Designing a nanobody against a CopG family transcriptional regulator

The surface covered by the binder was a largely helical face of a CopG family transcriptional regulator from Pseudonocardiaceae, together with the loop at the end of its chain. Many of its side chains were acidic, with nonpolar patches between them, an arginine to one side and a tryptophan at the terminus.

Target sequence: METGAEIQREVLAEVEGRRDHRRIRAMLERWQEQGVPAERLVDELTDLMLDLRAQNRADDEDAVAEVLDLLTGW

The binder was a nanobody (VHH) of 122 residues, whose binding loops are called CDR1, CDR2 and CDR3.

Starting sequence: AVQLQASGGGFVQPGGSLRLSCAASGFTFSLYLMGWFRQAPGKEREFVSYIGLSGRQTYYEDSVKGRFTISRDNSKNTVYLQMNSLRAEDTATYYCAARSVFNLDRDRYDYWGQGTQVTVSS

Modelled complex:
Amino acid sequence: METGAEIQREVLAEVEGRRDHRRIRAMLERWQEQGVPAERLVDELTDLMLDLRAQNRADDEDAVAEVLDLLTGW
Amino acid sequence: AVQLQASGGGFVQPGGSLRLSCAASGFTFSLYLMGWFRQAPGKEREFVSYIGLSGRQTYYEDSVKGRFTISRDNSKNTVYLQMNSLRAEDTATYYCAARSVFNLDRDRYDYWGQGTQVTVSS
């Protein structure tokens, strides 16, 4: 089973890197094609957001919020 | 208790501007998408605009594009609607609404404000 740590790690890599929306969208689509439920992705990304907030990483938190916006805005 | 308190409405002439505010309490604001809706007497409530969690993803109903701007300030738990170039057709009660990031149904908002009246007339 794909783990939450792996989802969070890949999202963090994109957030800390170029933040390329096309790469991020492709990543989300790949997980959806693999059968990862949208609810699971929302759970993992909100947990990541709150972890980053606890670490005072506000810019990274906002970037994860932007990833969530791509998922929930659909 | 959840509260969404909209304010900033009023009476204005065509071409004028108003800024609406919606102060939120009782929930984790940064995990909610925020929207503005409006309802004129005798009409169905209609979507006006929404803003995502980050404040960078926005959408506008076609009739308000270019005239209205939605924004949010997560530090103040507040969403705003800047309304420029107002027209008589914009006369309505304006409602703010909140949709949890966990609620994936775009047509359902979880919490609704009481509204603020905007009247545009000569």
């Amino acid at each position: 089973m794909e783990t939450g740590a792996e989802i969070q790690r890949e999202v963090l890599a994109e957030v800390e890197g170029r933040r390329d929306h096309r790469r991020i969208r492709a990543m989300l689509e790949r997980w959806q094609e693999q059968g990862v439920p949208a609810e699971r992705l929302v759970d993992e990304l909100t947990d990541l957001m709150l972890d980053l907030r606890a670490q005072n990483r506000a810019d990274d938190e906002d970037a994860v919020a932007e990833v969530l916006d791509l998922l929930t805005g659909w | 208790a959840v509260q969404l308190q909209a304010s900033g409405g009023g009476f204005v002439q065509p071409g004028g501007s108003l800024r609406l505010s919606c102060a939120a309490s009782g929930f984790t604001f940064s995990l909610y998408l925020m929207g503005w809706f409006r309802q004129a007497p005798g009409k169905e409530r209609e979507f006006v605009s929404y803003i995502g969690l980050s404040g960078r993803q926005t959408y506008y109903e076609d009739s308000v594009k270019g005239r209205f701007t939605i924004s949010r300030d997560n530090s103040k738990n507040t969403v705003y609607l800047q309304m420029n170039s107002l027209r008589a057709e914009d006369t309505a009660t304006y409602y703010c609404a909140a949709r949890s990031v966990f609620n994936l149904d775009r047509d359902r908002y979880d919490y609704w404000g009481q509204g603020t009246q905007v009247t545009v007339s000569s």

Residues are numbered sequentially along each chain, without an antibody numbering scheme. All structures and binding effects described here were inferred by computation, and none was measured. In each round, a script made mutations in the best design so far, called the reference.

1. The first round combined S54D/L104W. Binder S54, in CDR2, lay against target A65 and E66 and hydrogen bonded to D69, while binder L104, in CDR3, rested on target A38 and E39. The computed call for the pair was that binding went sharply down, so the reference stood. The variant could not be placed reliably on the target. Aspartate may have been repelled by its acidic neighbours, or tryptophan may have been too bulky, but the effects could not be separated.

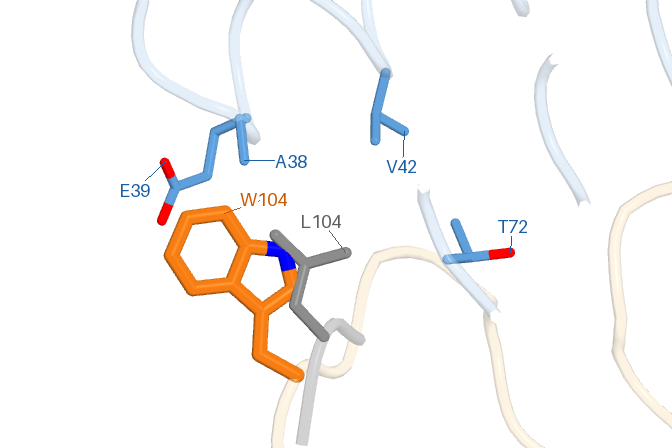
L104W is overlaid on the reference pose near target A38, E39 and V42, with the old side chain gray, the new one orange and target residues blue. In every panel, a dashed line is a polar contact in that particular model; the description keeps to bonds found in a majority of the models.

2. L53E changed a CDR2 leucine that touched target L68 and hydrogen bonded through its backbone to target D69. What it did in the model, basically, was reduce binding greatly, and it was discarded. No dependable complex emerged. Glutamate probably both spoiled a nonpolar contact and brought negative charge close to D69.

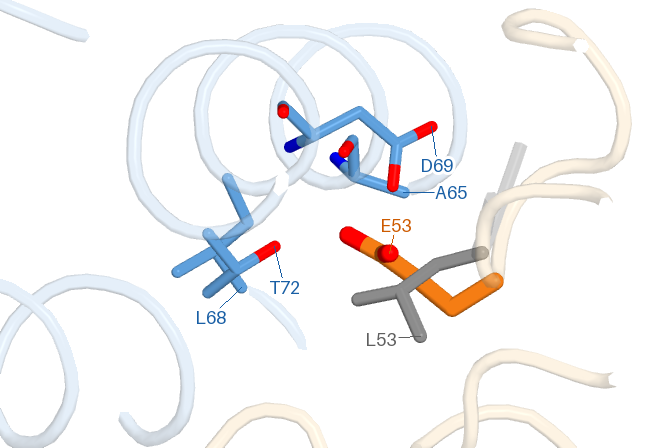
L53E is overlaid on the reference pose beside target A65, L68 and D69.

3. L53N/R106S replaced the same leucine, along with a CDR3 arginine that lay against target G73 and W74 and hydrogen bonded to their backbone. Predicted binding after these mutations was, tentatively, much reduced, and neither was kept. The binding geometry was uncertain. Losing either the leucine's contact with target L68 or the arginine's reach to the chain end could have been responsible.

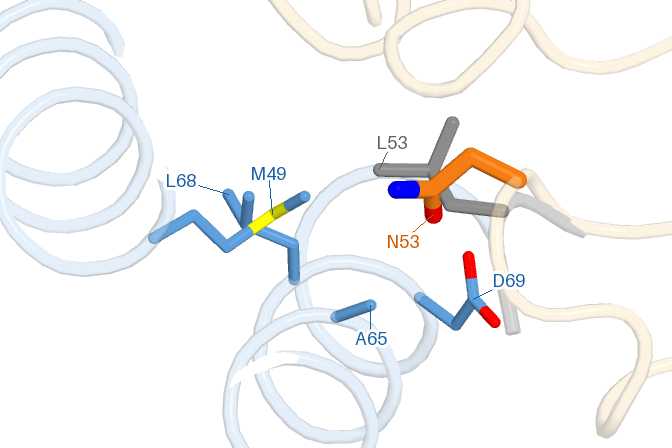
L53N is overlaid on the reference pose near target M49, L68 and D69.

4. L104R put arginine in place of the binder leucine resting on target A38 and E39. In the computational screen, it was predicted to weaken binding severely, so leucine stayed. No trustworthy arrangement was found. Although a positive charge near E39 looked complementary, the site may have depended more on a compact nonpolar group fitting against the helix.

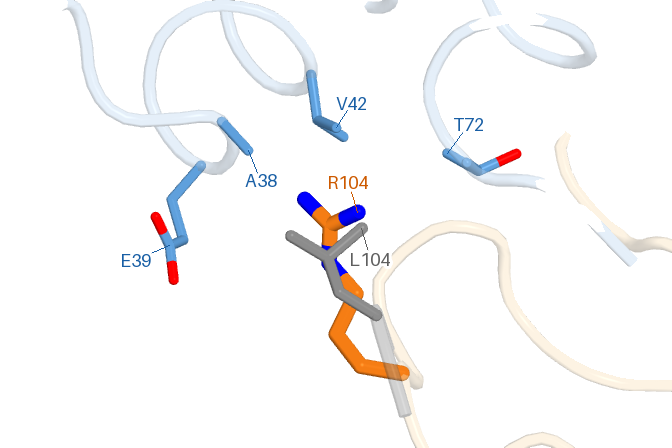
L104R is shown with target A38, E39 and V42.

5. Q57N shortened the CDR2 glutamine that leaned on target D69. Binding was evaluated for this mutation, which hurt it badly in the prediction, and the reference was retained. The model settled on no clear complex. Asparagine has the same amide on a chain one carbon shorter, so reach may have mattered, though the original contact hardly explained so large a loss.

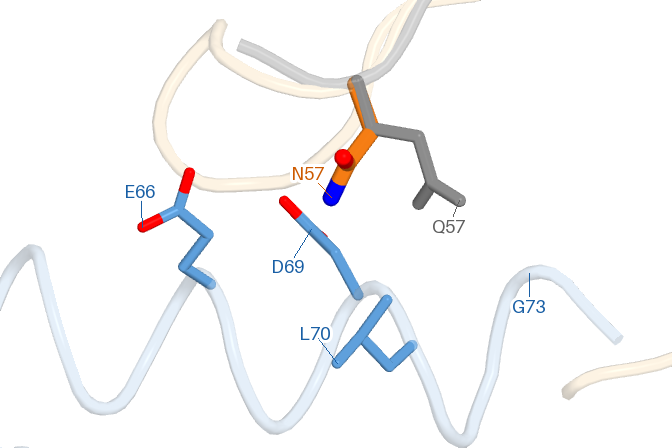
Q57N is overlaid on the reference pose beside target E66, D69 and L70.

6. Q57R gave that same neighbour of target D69 a longer, positive side chain. Against the target, the variant was predicted to be a far worse binder than the reference and was dropped. Its contacts could not be assigned reliably. Taken with Q57N, this suggested that glutamine's particular size and shape suited the site, and that an opposite charge was no substitute.

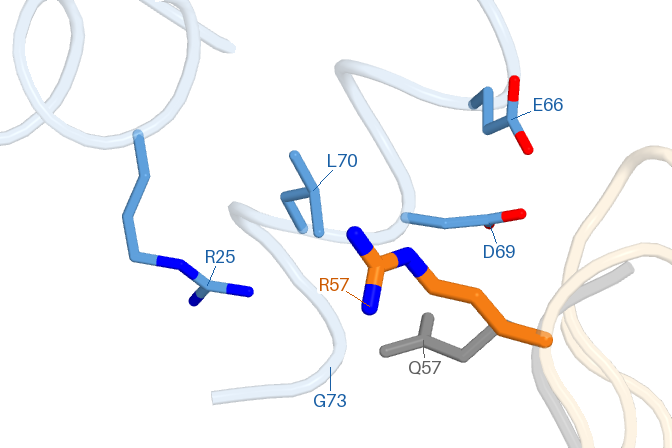
Q57R is overlaid on the reference pose near target R25, E66 and D69.

7. L31Y/G52H enlarged binder L31, a CDR1 residue touching target T46, and binder G52, a CDR2 residue that only grazed target D69. The computed call was that binding fell steeply, and both mutations were set aside. No credible placement resulted. Either ring might have crowded the interface, and replacing glycine might also have distorted CDR2.

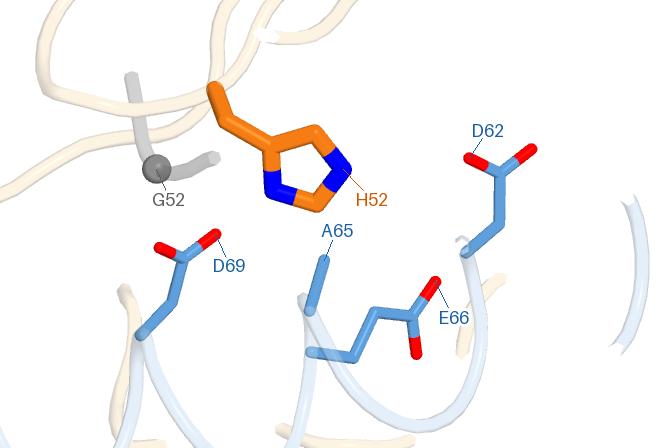
G52H is shown with target A65, E66 and D69.

8. R108N/Y109F altered adjacent CDR3 residues, neither of which had a lasting contact with the target. In essence, the pair boosted predicted binding, and the variant became the reference. Binder F109 now lay against target W74, and binder R56 gained a salt bridge to target D62. Removing the tyrosine hydroxyl may have helped the ring settle against tryptophan, but neither mutation was tested alone, so the gain belonged to the pair.

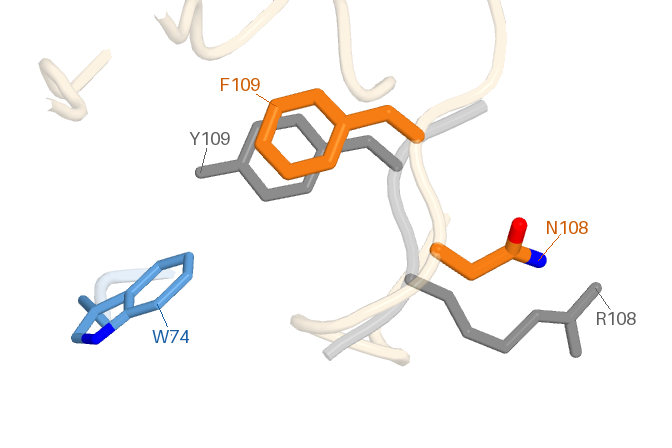
R108N/Y109F is shown with target W74.

9. G52L placed a branched side chain on the binder glycine that skimmed target D69. Modelled binding afterward appeared greatly reduced, and glycine was kept. The variant had no well-defined position on the target. Glycine takes little space and allows backbone angles that other residues resist, and either property could have been needed in this loop.

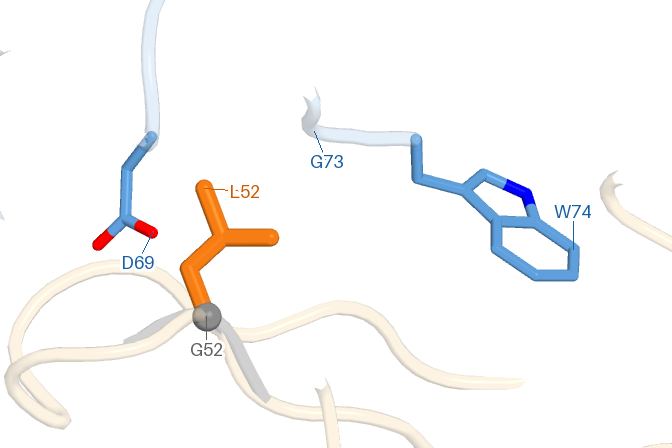
G52L is overlaid on the reference pose near target D69, G73 and W74.

10. S30D changed a CDR1 serine that hydrogen bonded to target R53. The screen predicted that it would leave binding about unchanged, so the reference remained. Binder D30 formed a salt bridge with R53 but also sat close to the negative charge of target E61. The attraction and repulsion plausibly cancelled, a reminder that a charge interacts with all its neighbours.

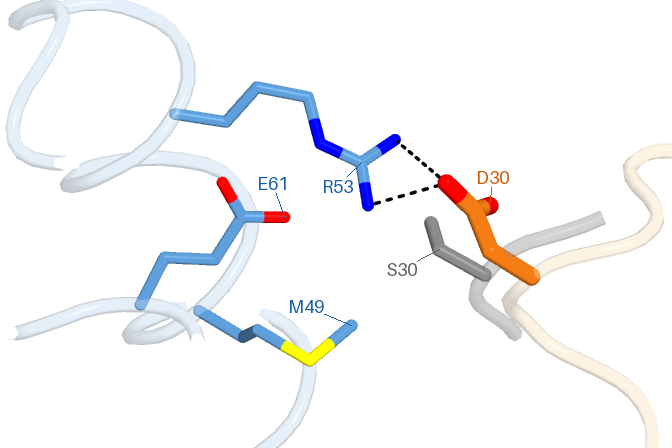
S30D is shown with target M49, R53 and E61.

11. L53A trimmed the binder leucine that met target L68 and made a backbone hydrogen bond to D69. When evaluated, it hurt predicted binding severely and was not carried forward. No reliable structure of the complex was obtained. Since alanine adds no charge and can still make backbone hydrogen bonds, the likeliest cause was the loss of leucine's nonpolar bulk.

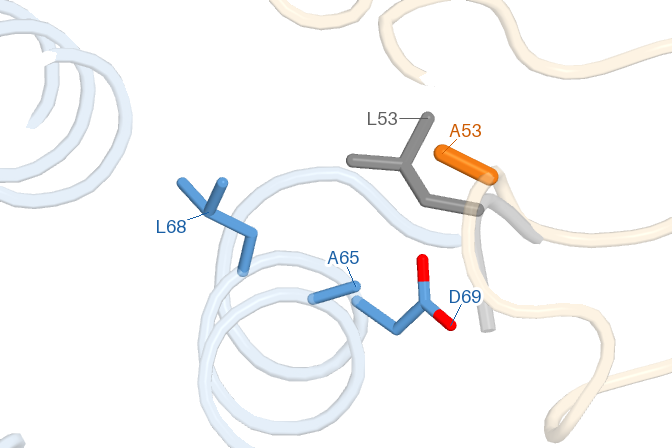
L53A is overlaid on the reference pose beside target A65, L68 and D69.

12. S30H exchanged the binder serine bonded to target R53 for histidine. The variant was predicted to be about as good a binder as the reference, which stayed in place. Binder H30 rested against R53 without the hydrogen bond, while binder R56 traded its salt bridge with target D62 for a hydrogen bond to that residue's backbone. The new contacts seemed only to replace what had been lost.

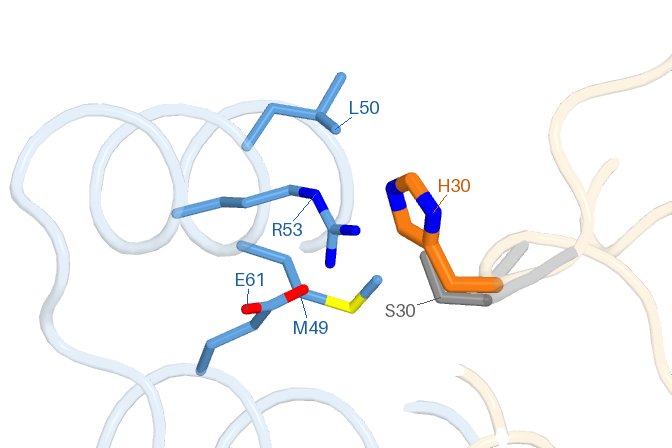
S30H is shown with target M49, L50 and R53.

13. S30Y put tyrosine at the same binder position, where serine had bonded to target R53. This time the computed call was that binding went up, and the variant became the reference. Y30 kept a hydrogen bond to R53 and lay across target M49, L50 and R53. Elsewhere, binder L31 lost contact with target T46, and binder V101 with target V42 and T72. Tyrosine probably outweighed these losses by covering a nonpolar patch that serine, aspartate and histidine had not engaged.

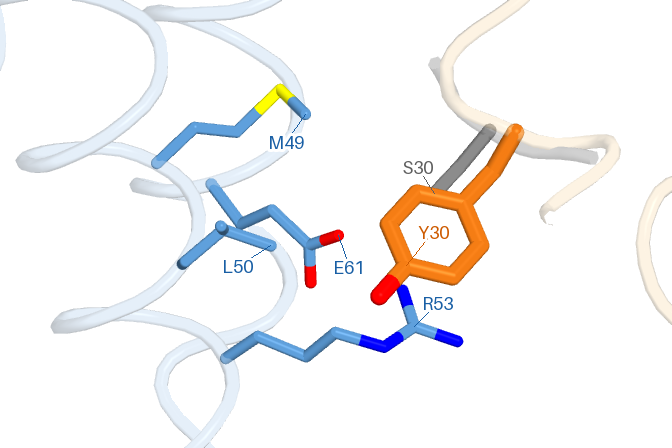
S30Y is shown with target M49, L50, R53 and E61.

14. G52H was made alone, at the binder glycine in marginal contact with target D69. Its basic effect was to reduce predicted binding drastically, and it was rejected. The docking was too uncertain to interpret. Histidine was thus damaging in the model without L31Y, and its agreement with G52L suggested that this position could not accommodate a large side chain.

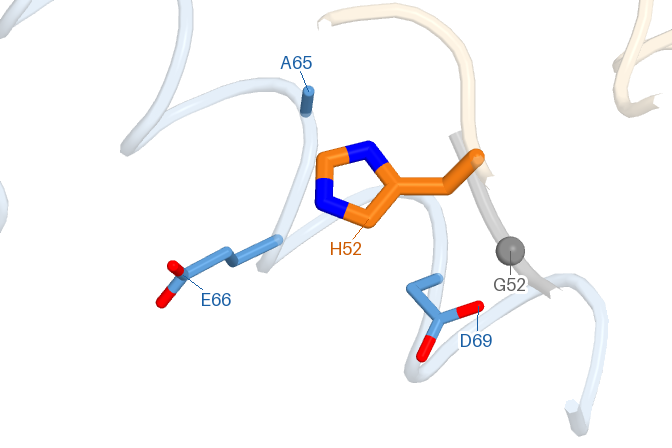
G52H is shown beside target A65, E66 and D69.

15. Y50W/R56Y changed CDR2 at Y50, which lay against target G73 and W74, and at R56, which formed salt bridges with target D62 and E66. Binding after these mutations was provisionally predicted to be much reduced, so the reference held. Binder W50 retained the same partners, whereas Y56 merely touched E66. Binder L53 gained packing against target D69 and binder V101 against target V42, while binder S54 lost its contact with E66. Losing the salt bridges was the most evident explanation, although a cost from tryptophan could not be excluded.

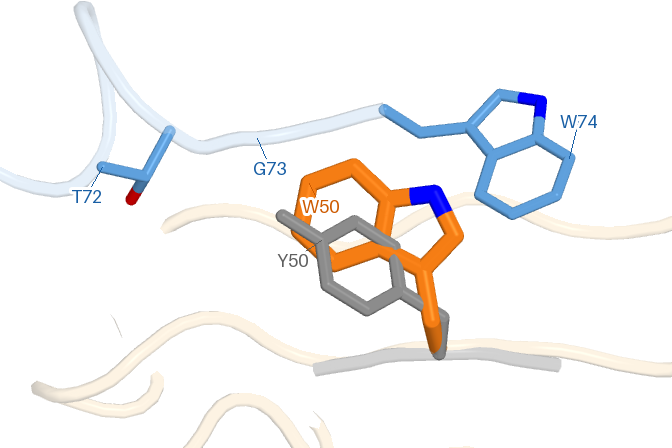
Y50W is shown with target T72, G73 and W74.

16. L33N made a polar residue of the CDR1 leucine that touched target T72. In the screen, it was predicted to strengthen binding, and the variant became the reference. Binder N33 itself only brushed target D69 and T72. However, binder framework residue F37 now met target W74, binder Y59 met target G73, and binder R99 gained a hydrogen bond to the G73 backbone. Removing the leucine may have let the target's terminal loop settle more closely against the nanobody.

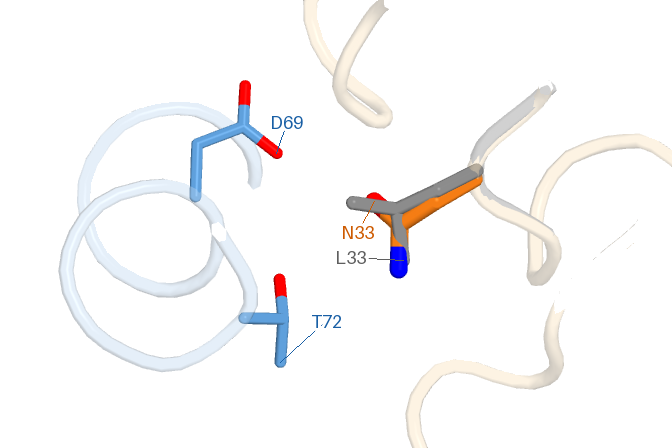
L33N is shown with target D69 and T72.

17. S54N enlarged the binder serine that sat against target A65 and E66 and bonded to D69 through both backbone and side chain. Evaluation indicated that it hurt predicted binding, and serine was retained. N54 instead touched target D62 and hydrogen bonded to its backbone. Binder L53 lost its hold on target L68 and D69, and binder Y30 left target M49. New contacts from binder N33, Q57 and Y59 to target T72, E66 and D69, respectively, did not compensate. The larger side chain probably shifted CDR2 out of its seat.

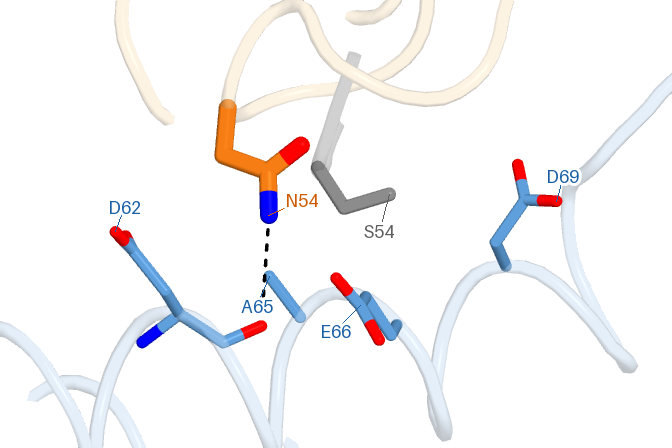
S54N is shown with target D62, A65, E66 and D69.

18. L53N/R106V replaced binder L53, which touched target M49 and L68 and bonded through its backbone to D69, and binder R106, which lay on target W74 and bonded to its backbone. The variant was predicted to be a far worse binder than the reference and was not kept. N53 preserved the backbone bond and added a side-chain bond to D69 but lost the nonpolar contacts, while V106 scarcely reached target G73 and W74. Binder N33 gained a hydrogen bond to target T72, and binder R56 gained packing against target E66. These additions apparently could not replace the lost interactions, though each mutation's share remained unknown.

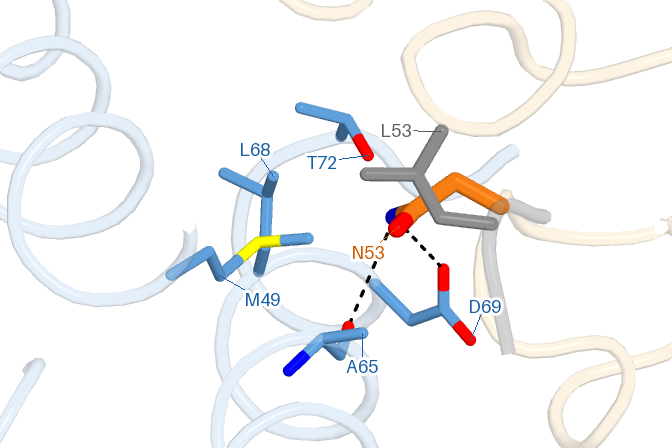
L53N is shown with target M49, L68 and D69.

The best design overall was the reference established in round 16. It carried S30Y/L33N/R108N/Y109F, had a confidently modelled interface, and was predicted to bind far better than the starting nanobody.

Final sequence: AVQLQASGGGFVQPGGSLRLSCAASGFTFYLYNMGWFRQAPGKEREFVSYIGLSGRQTYYEDSVKGRFTISRDNSKNTVYLQMNSLRAEDTATYYCAARSVFNLDRDNFDYWGQGTQVTVSS

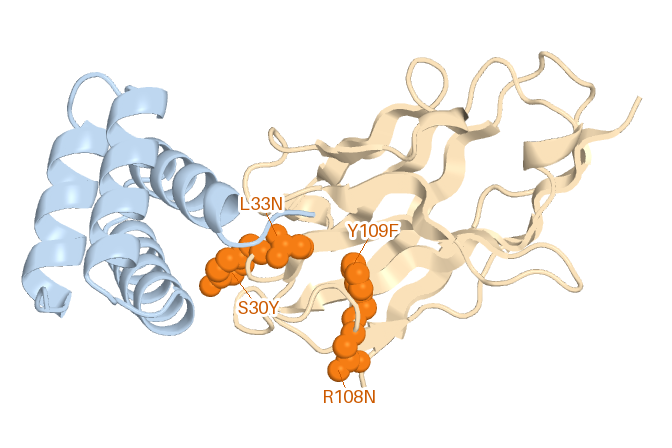
The final complex is shown with the target pale blue, the binder pale orange and the side chains of S30Y/L33N/R108N/Y109F as orange spheres.

Along the target's acidic helical surface, the predictions favored keeping CDR2 as it began. That meant glycine at binder position 52, leucine at 53 against target M49 and L68, a small hydrogen-bonding serine at 54 and glutamine at 57 beside target D69, and probably arginine at 56 to pair with target D62 and E66. Elsewhere on the helices, they favored tyrosine at binder position 30 over target M49, L50 and R53, and leucine at 104 against target A38 and E39. Binder F102, never varied, covered target V42 and T46.

At the target's terminal loop, the favored design surrounded W74 with the binder's aromatic F37, F47, Y50, Y59 and F109, the last introduced together with N108. Binder R99 and R106 hydrogen bonded to the loop's backbone, and asparagine was preferred to leucine at binder position 33. The predictions argued against bulk at binder position 52, a small or polar residue at 53, asparagine at 54 or 57, and arginine at 57 or 104, even with an acidic target residue close by.